User: The target is a zinc finger CHC2-type domain-containing protein from Acidovorax carolinensis.

Target sequence: MAFDRNQLPHPEDYYRDCGLRLEGQGKWRKTCCSFCDYHTMRINVKTGAYVCTDCDASGESILDHHMELTGADEVQAAKGLGAWWHAPGASSARLEVRHGL

Starting nanobody, numbered sequentially: EVQLVESGGGLVQAGGSLRLSCAASGFDFRILGYYWYRQAPGKEREWVAAISIKGLTFYADSVKGRFTISRDNSKNTVYLQMNSLKPEDTAVYYCNVMVLLGGRRSKHYWGQGTQVTVSS

Structure prediction before any mutation:
């Protein structure tokens, strides 16, 4: 598996690219839940962690969020976020970067 | 409790098209998202596509540009329009739904699967 967490987008950019309006200041922000659409999700812009108090969706990273949102496995979710390992002789999978997802 | 019924599978020639449907029914539930997976004989289940409550769509690279997922919220139904089918698309296709039951805690439910066979 050629997955590199350091190639994940910054959590704040990822969530904004998901169409979320991030409210508040500091590392924890409030937003509309990606899953149930109520204004009950909190996200950590440093770690990417999320939790929704209405539908109980939660995870520790933007990768977790993307996996739950798409239903993709870790490899496909990481590819969709542009975190596929690019250093050794690049596979064709790295040619498509999912902008903002 | 939520029940899922998939339909629209069948046999089609390469280059052809099929439209899969998956309808959800039950009591006191709300659908958050729909997902399609497939499993070919002797292989692991493979993610195909998803559509979120906000209408965002996501596709596996192998089907991007050929398959289109859509939802009709008035019928609690998801569709998968499959165009330019290839023999490699042959599989049992499963729908999966993320739901709220009674306005609480999300769960994922699986359909029974529908066979898609693409001949050369």
């Amino acid at each position: 598996m050629a997955f590199d967490r350091n190639q994940l987008p910054h959590p704040e950019d990822y969530y904004r690219d998901c169409g979320l309006r991030l409210e508040g200041q500091g590392k924890w922000r409030k937003t509309c839940c990606s899953f149930c659409d109520y204004h009950t999700m909190r996200i950590n812009v440093k770690t990417g962690a999320y939790v929704c108090t209405d539908c109980d969706a939660s995870g520790e990273s933007i990768l977790d969020h993307h996996m739950e949102l798409t239903g993709a496995d870790e490899v496909q979710a990481a590819k969709g976020l542009g975190a596929w390992w690019h250093a050794p002789g690049a596979s064709s999978a790295r040619l498509e970067v999912r902008h903002g997802l | 409790e939520v029940q899922l019924v998939e339909s629209g599978g069948g046999l089609v020639q390469a280059g052809g098209s099929l439209r899969l449907s998956c309808a959800a029914s039950g009591f006191d539930f709300r659908i958050l998202g729909y997902y399609w997976y497939r499993q070919a004989p002797g292989k692991e289940r493979e993610w195909v596509a998803a559509i979120s409550i906000k209408g965002l769509t996501f596709y596996a690279d192998s089907v991007k540009g050929r398959f289109t997922i859509s939802r009709d919220n008035s019928k609690n139904t998801v569709y998968l329009q499959m165009n330019s089918l290839k023999p490699e698309d042959t599989a049992v296709y499963y729908c999966n739904v993320m739901v709220l039951l009674g306005g609480r805690r999300s769960k994922h439910y699986w359909g029974q699967g529908t066979q898609v066979t693409v001949s050369s």

All binding outcomes and structures discussed here are computed predictions rather than measurements.

What does R104D do? The binder's R104, in CDR3, only grazes the target's D54.

Advisor: The design ranks far lower. The aspartate also just brushes D54, but the pose shifts and binder S106 loses its hydrogen bond to the target's C55 backbone. Bringing two negative charges together may be the cause.

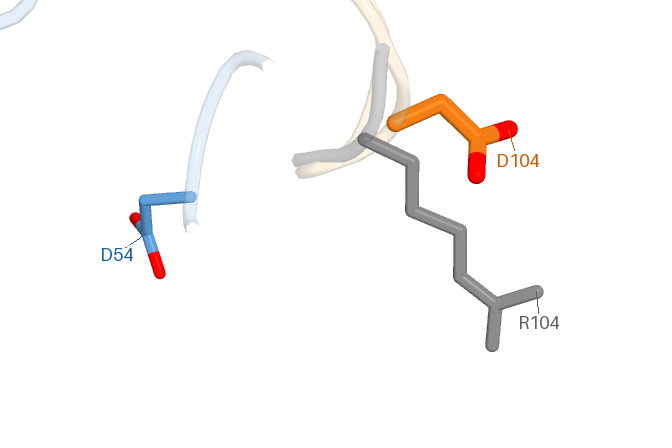
R104D beside target D54, with the old side chain gray, the new one orange and target residues blue. Dashes in these pictures mark polar contacts in a single prediction; only those that persist from model to model count as bonds in the text.

User: What about I53Y in CDR2, where isoleucine rests against target F35, C36 and D37?

Advisor: The modelled interface deteriorates sharply. No reliable binding arrangement emerges, perhaps because tyrosine is too large to fit against this loop.

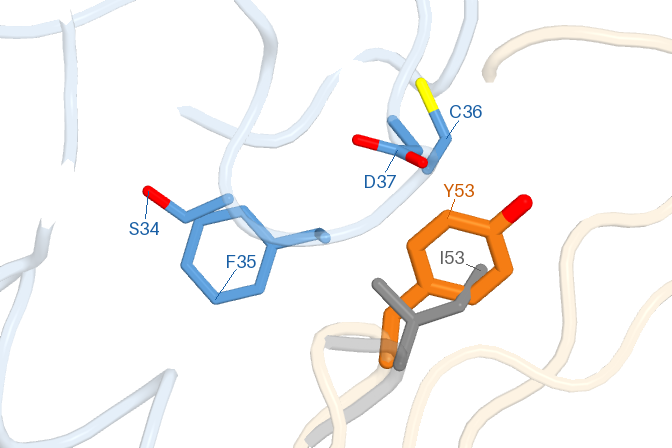
I53Y laid onto the earlier design's pose, with target S34, F35, C36 and D37.

User: In CDR1, binder Y35 hydrogen-bonds to the target's E68 backbone and lies against T70 and G71. How does Y35N fare?

Advisor: It is expected to be a much weaker binder, and its placement is uncertain. Asparagine can form hydrogen bonds, but probably lacks the reach and packing surface of tyrosine.

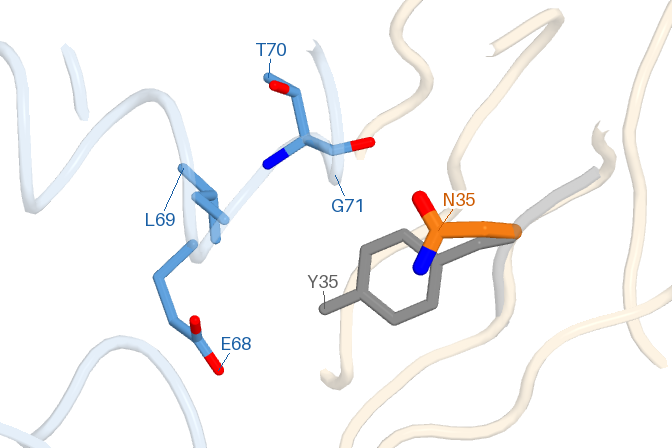
Y35N superimposed on the earlier design's pose, with target E68 through G71.

User: And M98W? This CDR3 methionine touches target F35 and E68.

Advisor: That design is inferior by the score. Tryptophan touches the same two residues, while binder K54 replaces I53 in packing against target D37 and binder S106 loses its backbone hydrogen bond. The rigid ring may fit less comfortably than flexible methionine.

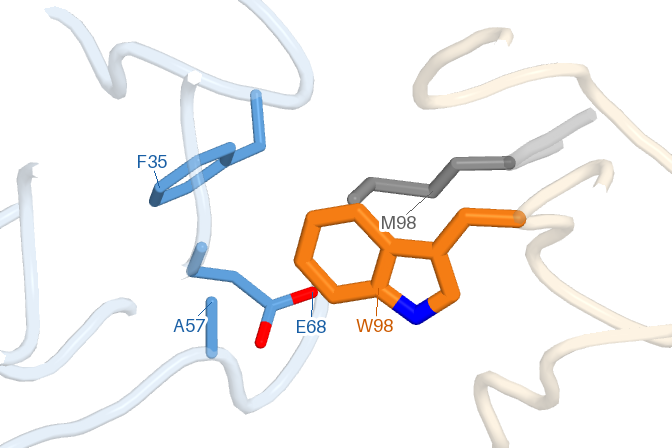
M98W with target F35, A57 and E68.

User: What if Y35M replaces the tyrosine that contacts target E68, T70 and G71?

Advisor: It ranks lower. Methionine keeps the packing on T70 and G71 but cannot make the hydrogen bond to E68. The binder also loses its hydrogen bonds from S106 and H108, and the contact between its I53 and target D37. Packing alone seems an incomplete replacement for tyrosine.

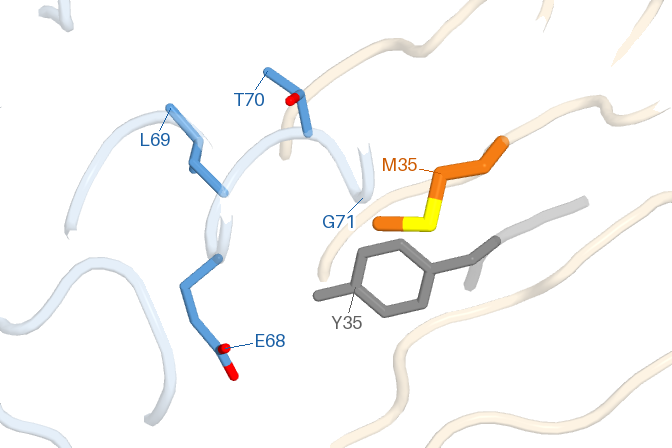
Y35M with target E68 through G71.

User: Binder S52, in CDR2, makes only glancing contact with target L69. What happens with S52I?

Advisor: The ranking is essentially unchanged, so the starting sequence remains the working design. Isoleucine packs against L69 and the pose shifts. Binder R30 trades its hydrogen bond to target C36 for a salt bridge with D37, and binder Y35 switches from the target's E68 backbone to that of L69. Binder L56 reaches target C18, while binder L32 leaves target C36. The gains and losses appear to cancel.

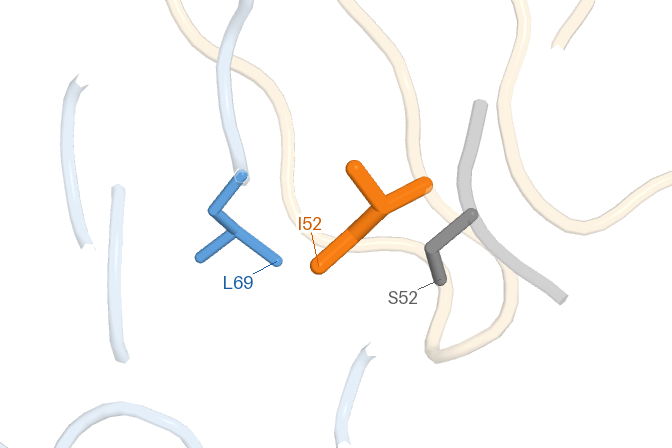
S52I beside target L69.

User: How about K54R? This CDR2 lysine forms a salt bridge with target D37.

Advisor: It is about level by the score and is not carried forward. Arginine keeps the salt bridge, and binder R30 gains a contact with target Y38. Either positive side chain seems adequate in this setting.

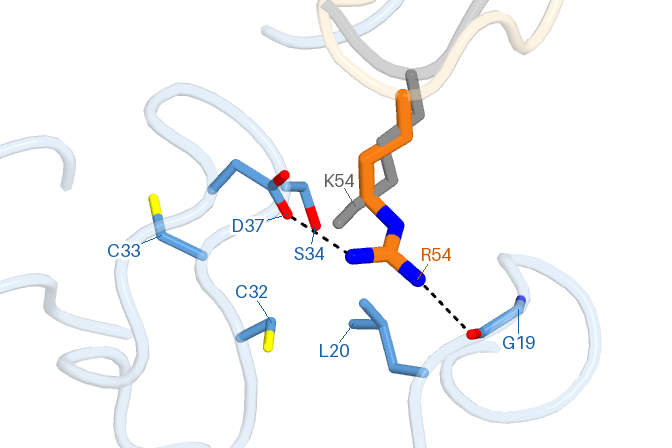
K54R with nearby target residues including G19, L20, S34 and D37.

User: In CDR1, binder R30 hydrogen-bonds to the target's C36 backbone. What does R30F give?

Advisor: A far lower ranking, with no dependable pose. Phenylalanine has neither a side-chain hydrogen-bond donor nor a positive charge, and either could matter at this loop, which carries the target's acidic D37.

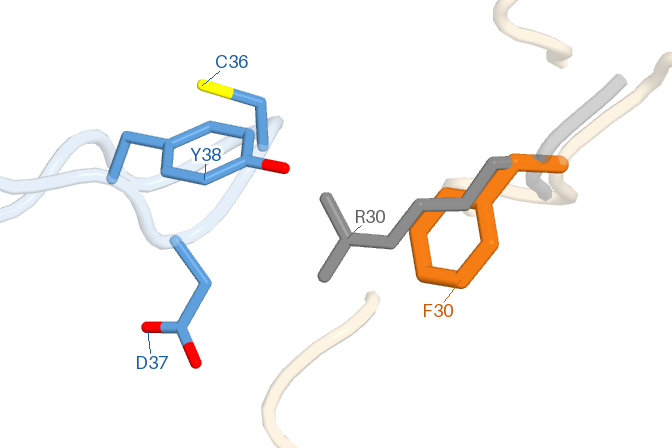
R30F with target C36, D37 and Y38.

User: Binder G33, also in CDR1, has no consistent contact with the target. What about G33I?

Advisor: The modelled interface improves, and this becomes the working design. Isoleucine packs against target F35 and L69, apparently filling space between two hydrophobic side chains that glycine leaves empty. Binder S106 loses its hydrogen bond to target C55, so that bond seems dispensable.

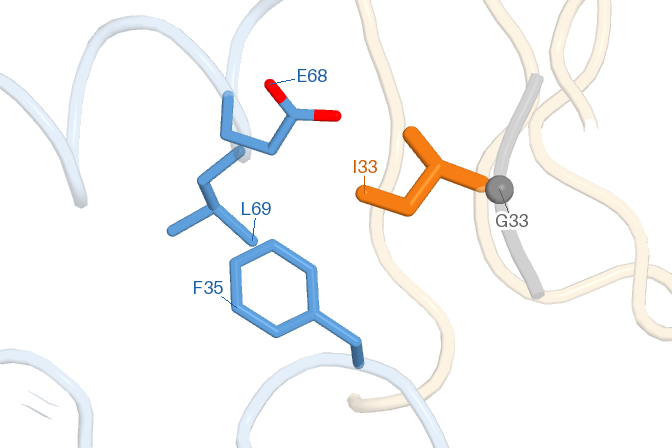
G33I with target F35, E68 and L69.

User: With G33I in place, what does Y35F do to the residue that hydrogen-bonds to target E68 and touches T70 and G71?

Advisor: This design is expected to be a far weaker binder, and it has no trustworthy pose. Only the hydroxyl is removed, which suggests its hydrogen bond is important. All three replacements give up tyrosine's pairing of ring and hydroxyl, though the contacts do not establish why methionine suffers less.

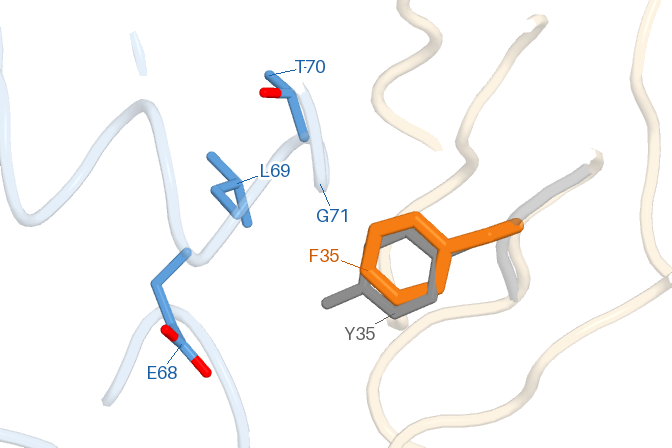
Y35F laid onto the earlier design's pose, with target E68 through G71.

User: The binder's L32, in CDR1, sits against target F35 and C36. How does L32E do?

Advisor: It is greatly inferior by the score, and the binder cannot be placed with confidence. A charged carboxylate is probably a poor replacement for leucine on this largely nonpolar patch.

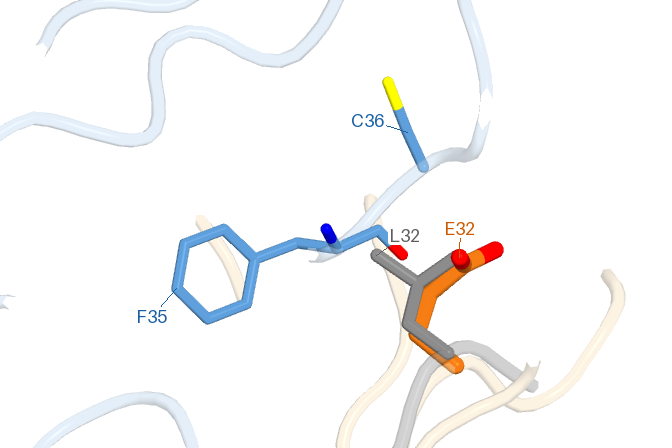
L32E with target F35 and C36.

User: In the working design, K107 of CDR3 forms a salt bridge with target E68. What about K107H?

Advisor: The design ranks about the same, and lysine stays. Histidine makes no lasting target contact, but binder R105 gains a salt bridge with target D56, which may offset the lost one.

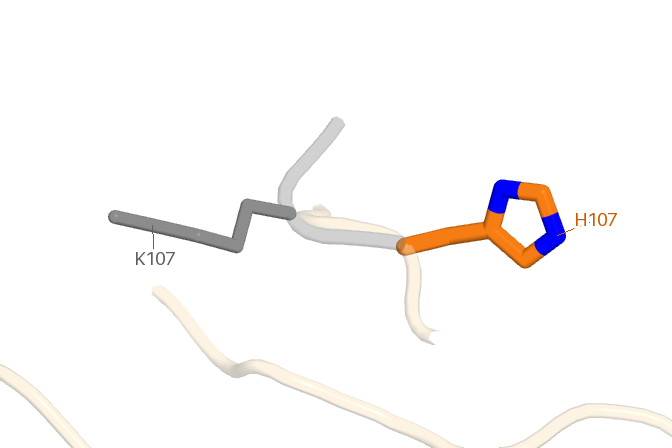
K107H with the old binder laid onto the new pose and no target residue close enough to draw.

User: What happens when L32V replaces the leucine on target F35 and C36?

Advisor: The modelled interface deteriorates severely, leaving no well-defined pose. Valine is hydrophobic too, but it is shorter and branches nearer the backbone, so reach and shape probably matter as well.

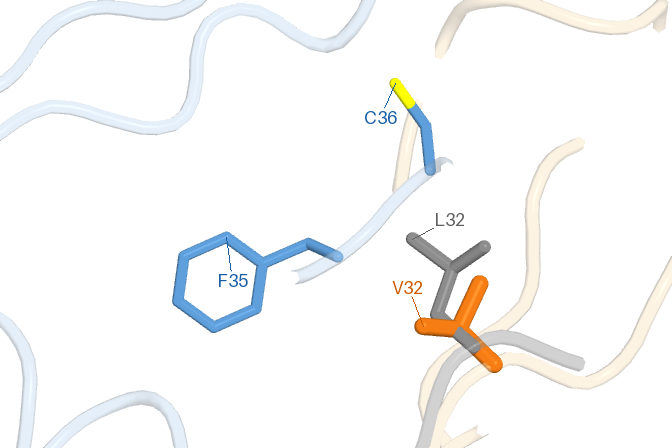
L32V with target F35 and C36.

User: And L32S, at that same contact with target F35 and C36?

Advisor: It ranks far below the working design, again without a reliable pose. Small, polar serine presumably cannot cover the patch. Together, the three substitutions point to a need for a nonpolar side chain of leucine's size.

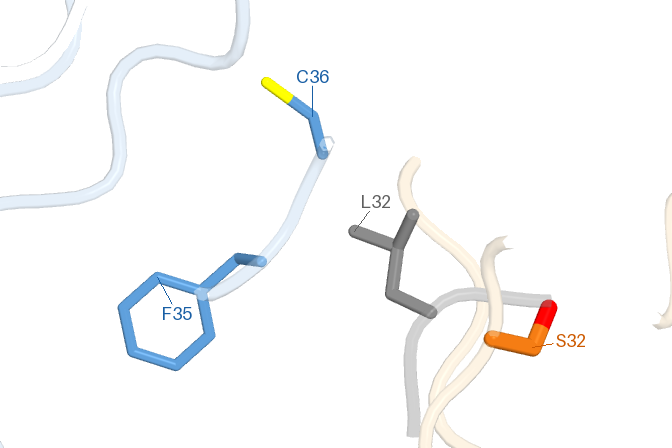
L32S with target F35 and C36.

User: Binder L100, in CDR3, leans on target C55. What is the prediction for L100Y?

Advisor: A much weaker binder is expected. Tyrosine keeps the C55 contact and adds both packing and a hydrogen bond with target D54, but the pose shifts. Accommodating the ring may cost more than the new contacts return.

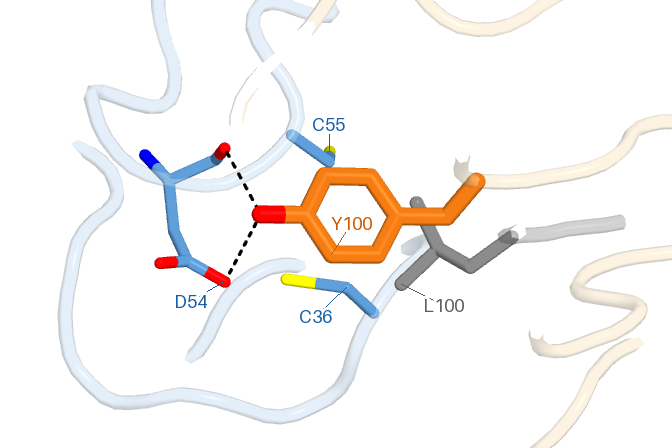
L100Y with target C36, D54 and C55.

User: What about R30W, replacing the arginine that hydrogen-bonds to the target's C36 backbone?

Advisor: By the score it is far inferior. Tryptophan keeps no regular contact with the target, despite having a hydrogen-bond donor. As with phenylalanine, a rigid, neutral ring seems unable to stand in for long, flexible, charged arginine.

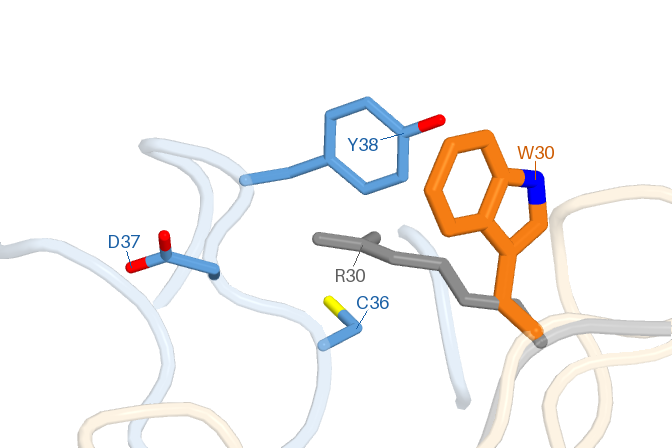
R30W with target C36, D37 and Y38.

User: How does S52V fare, given that the serine only skims target L69?

Advisor: It ranks lower. Valine packs on L69, so the contacts do not explain the drop. Neither branched side chain helps at this position, although isoleucine is assessed without G33I and valine with it.

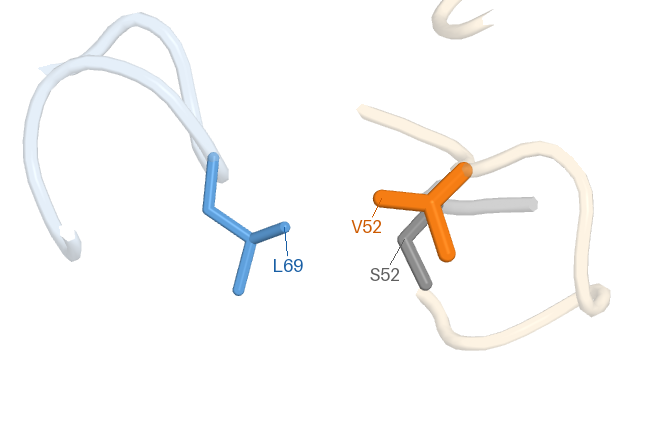
S52V beside target L69.

User: In the working design, binder K54 touches target S34 as well as forming its salt bridge with D37. What does K54R do here?

Advisor: It is expected to be a stronger binder and becomes the working design. Arginine keeps both contacts, packs on target L20 and hydrogen-bonds to the target's G19 backbone. Its longer, forked side chain appears to span two loops. The same substitution makes little difference without G33I, so I33 may settle the binder where arginine can reach both.

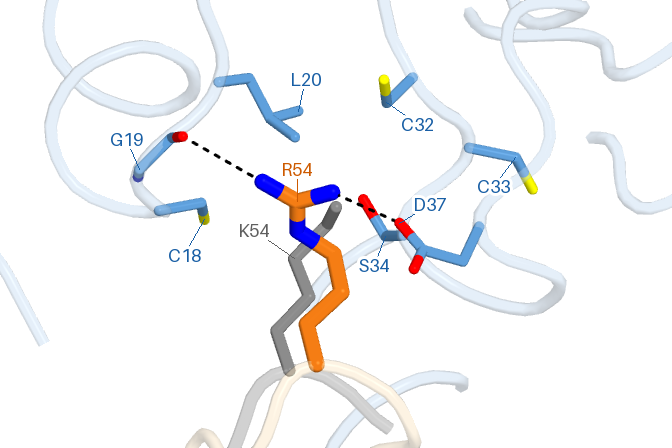
K54R with nearby target residues including C18, G19, L20, S34 and D37.

User: Which design is best overall?

Advisor: G33I/K54R, which ranks far above the start and has a confidently predicted interface.

Final sequence: EVQLVESGGGLVQAGGSLRLSCAASGFDFRILIYYWYRQAPGKEREWVAAISIRGLTFYADSVKGRFTISRDNSKNTVYLQMNSLKPEDTAVYYCNVMVLLGGRRSKHYWGQGTQVTVSS

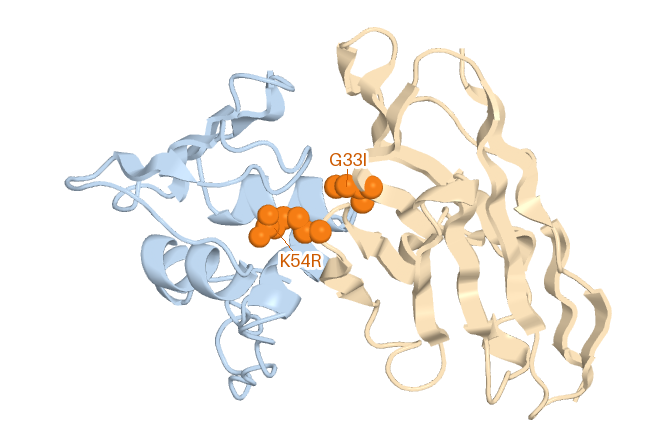
The whole final complex, with the target pale blue, the binder pale orange and side chains that differ from the start as orange spheres.

User: What does this target want from a binder?

Advisor: The predictions favor closely fitted nonpolar side chains around target F35, C36 and L69, supplied by the binder's L32, I33, I53 and M98, with binder L100 against target C55. They also favor hydrogen bonds to the target's backbone, from binder R30 to C36 and from binder Y35 to E68. Alongside I33, arginine is preferred at binder position 54, where it pairs with target D37 and reaches G19 and L20.

The binder's Y37, W47, A50 and F58 cover the target's surface around T70 and G71, and its R105 and K107 form salt bridges with target E68. Of these, only K107 is varied, and it appears replaceable.

The predictions argue against aromatic rings at binder positions 30, 53, 98 and 100, smaller or polar residues at 32, replacing Y35, and an acidic residue at 104. Extra contacts alone do not earn a higher ranking, as S52V and L100Y show.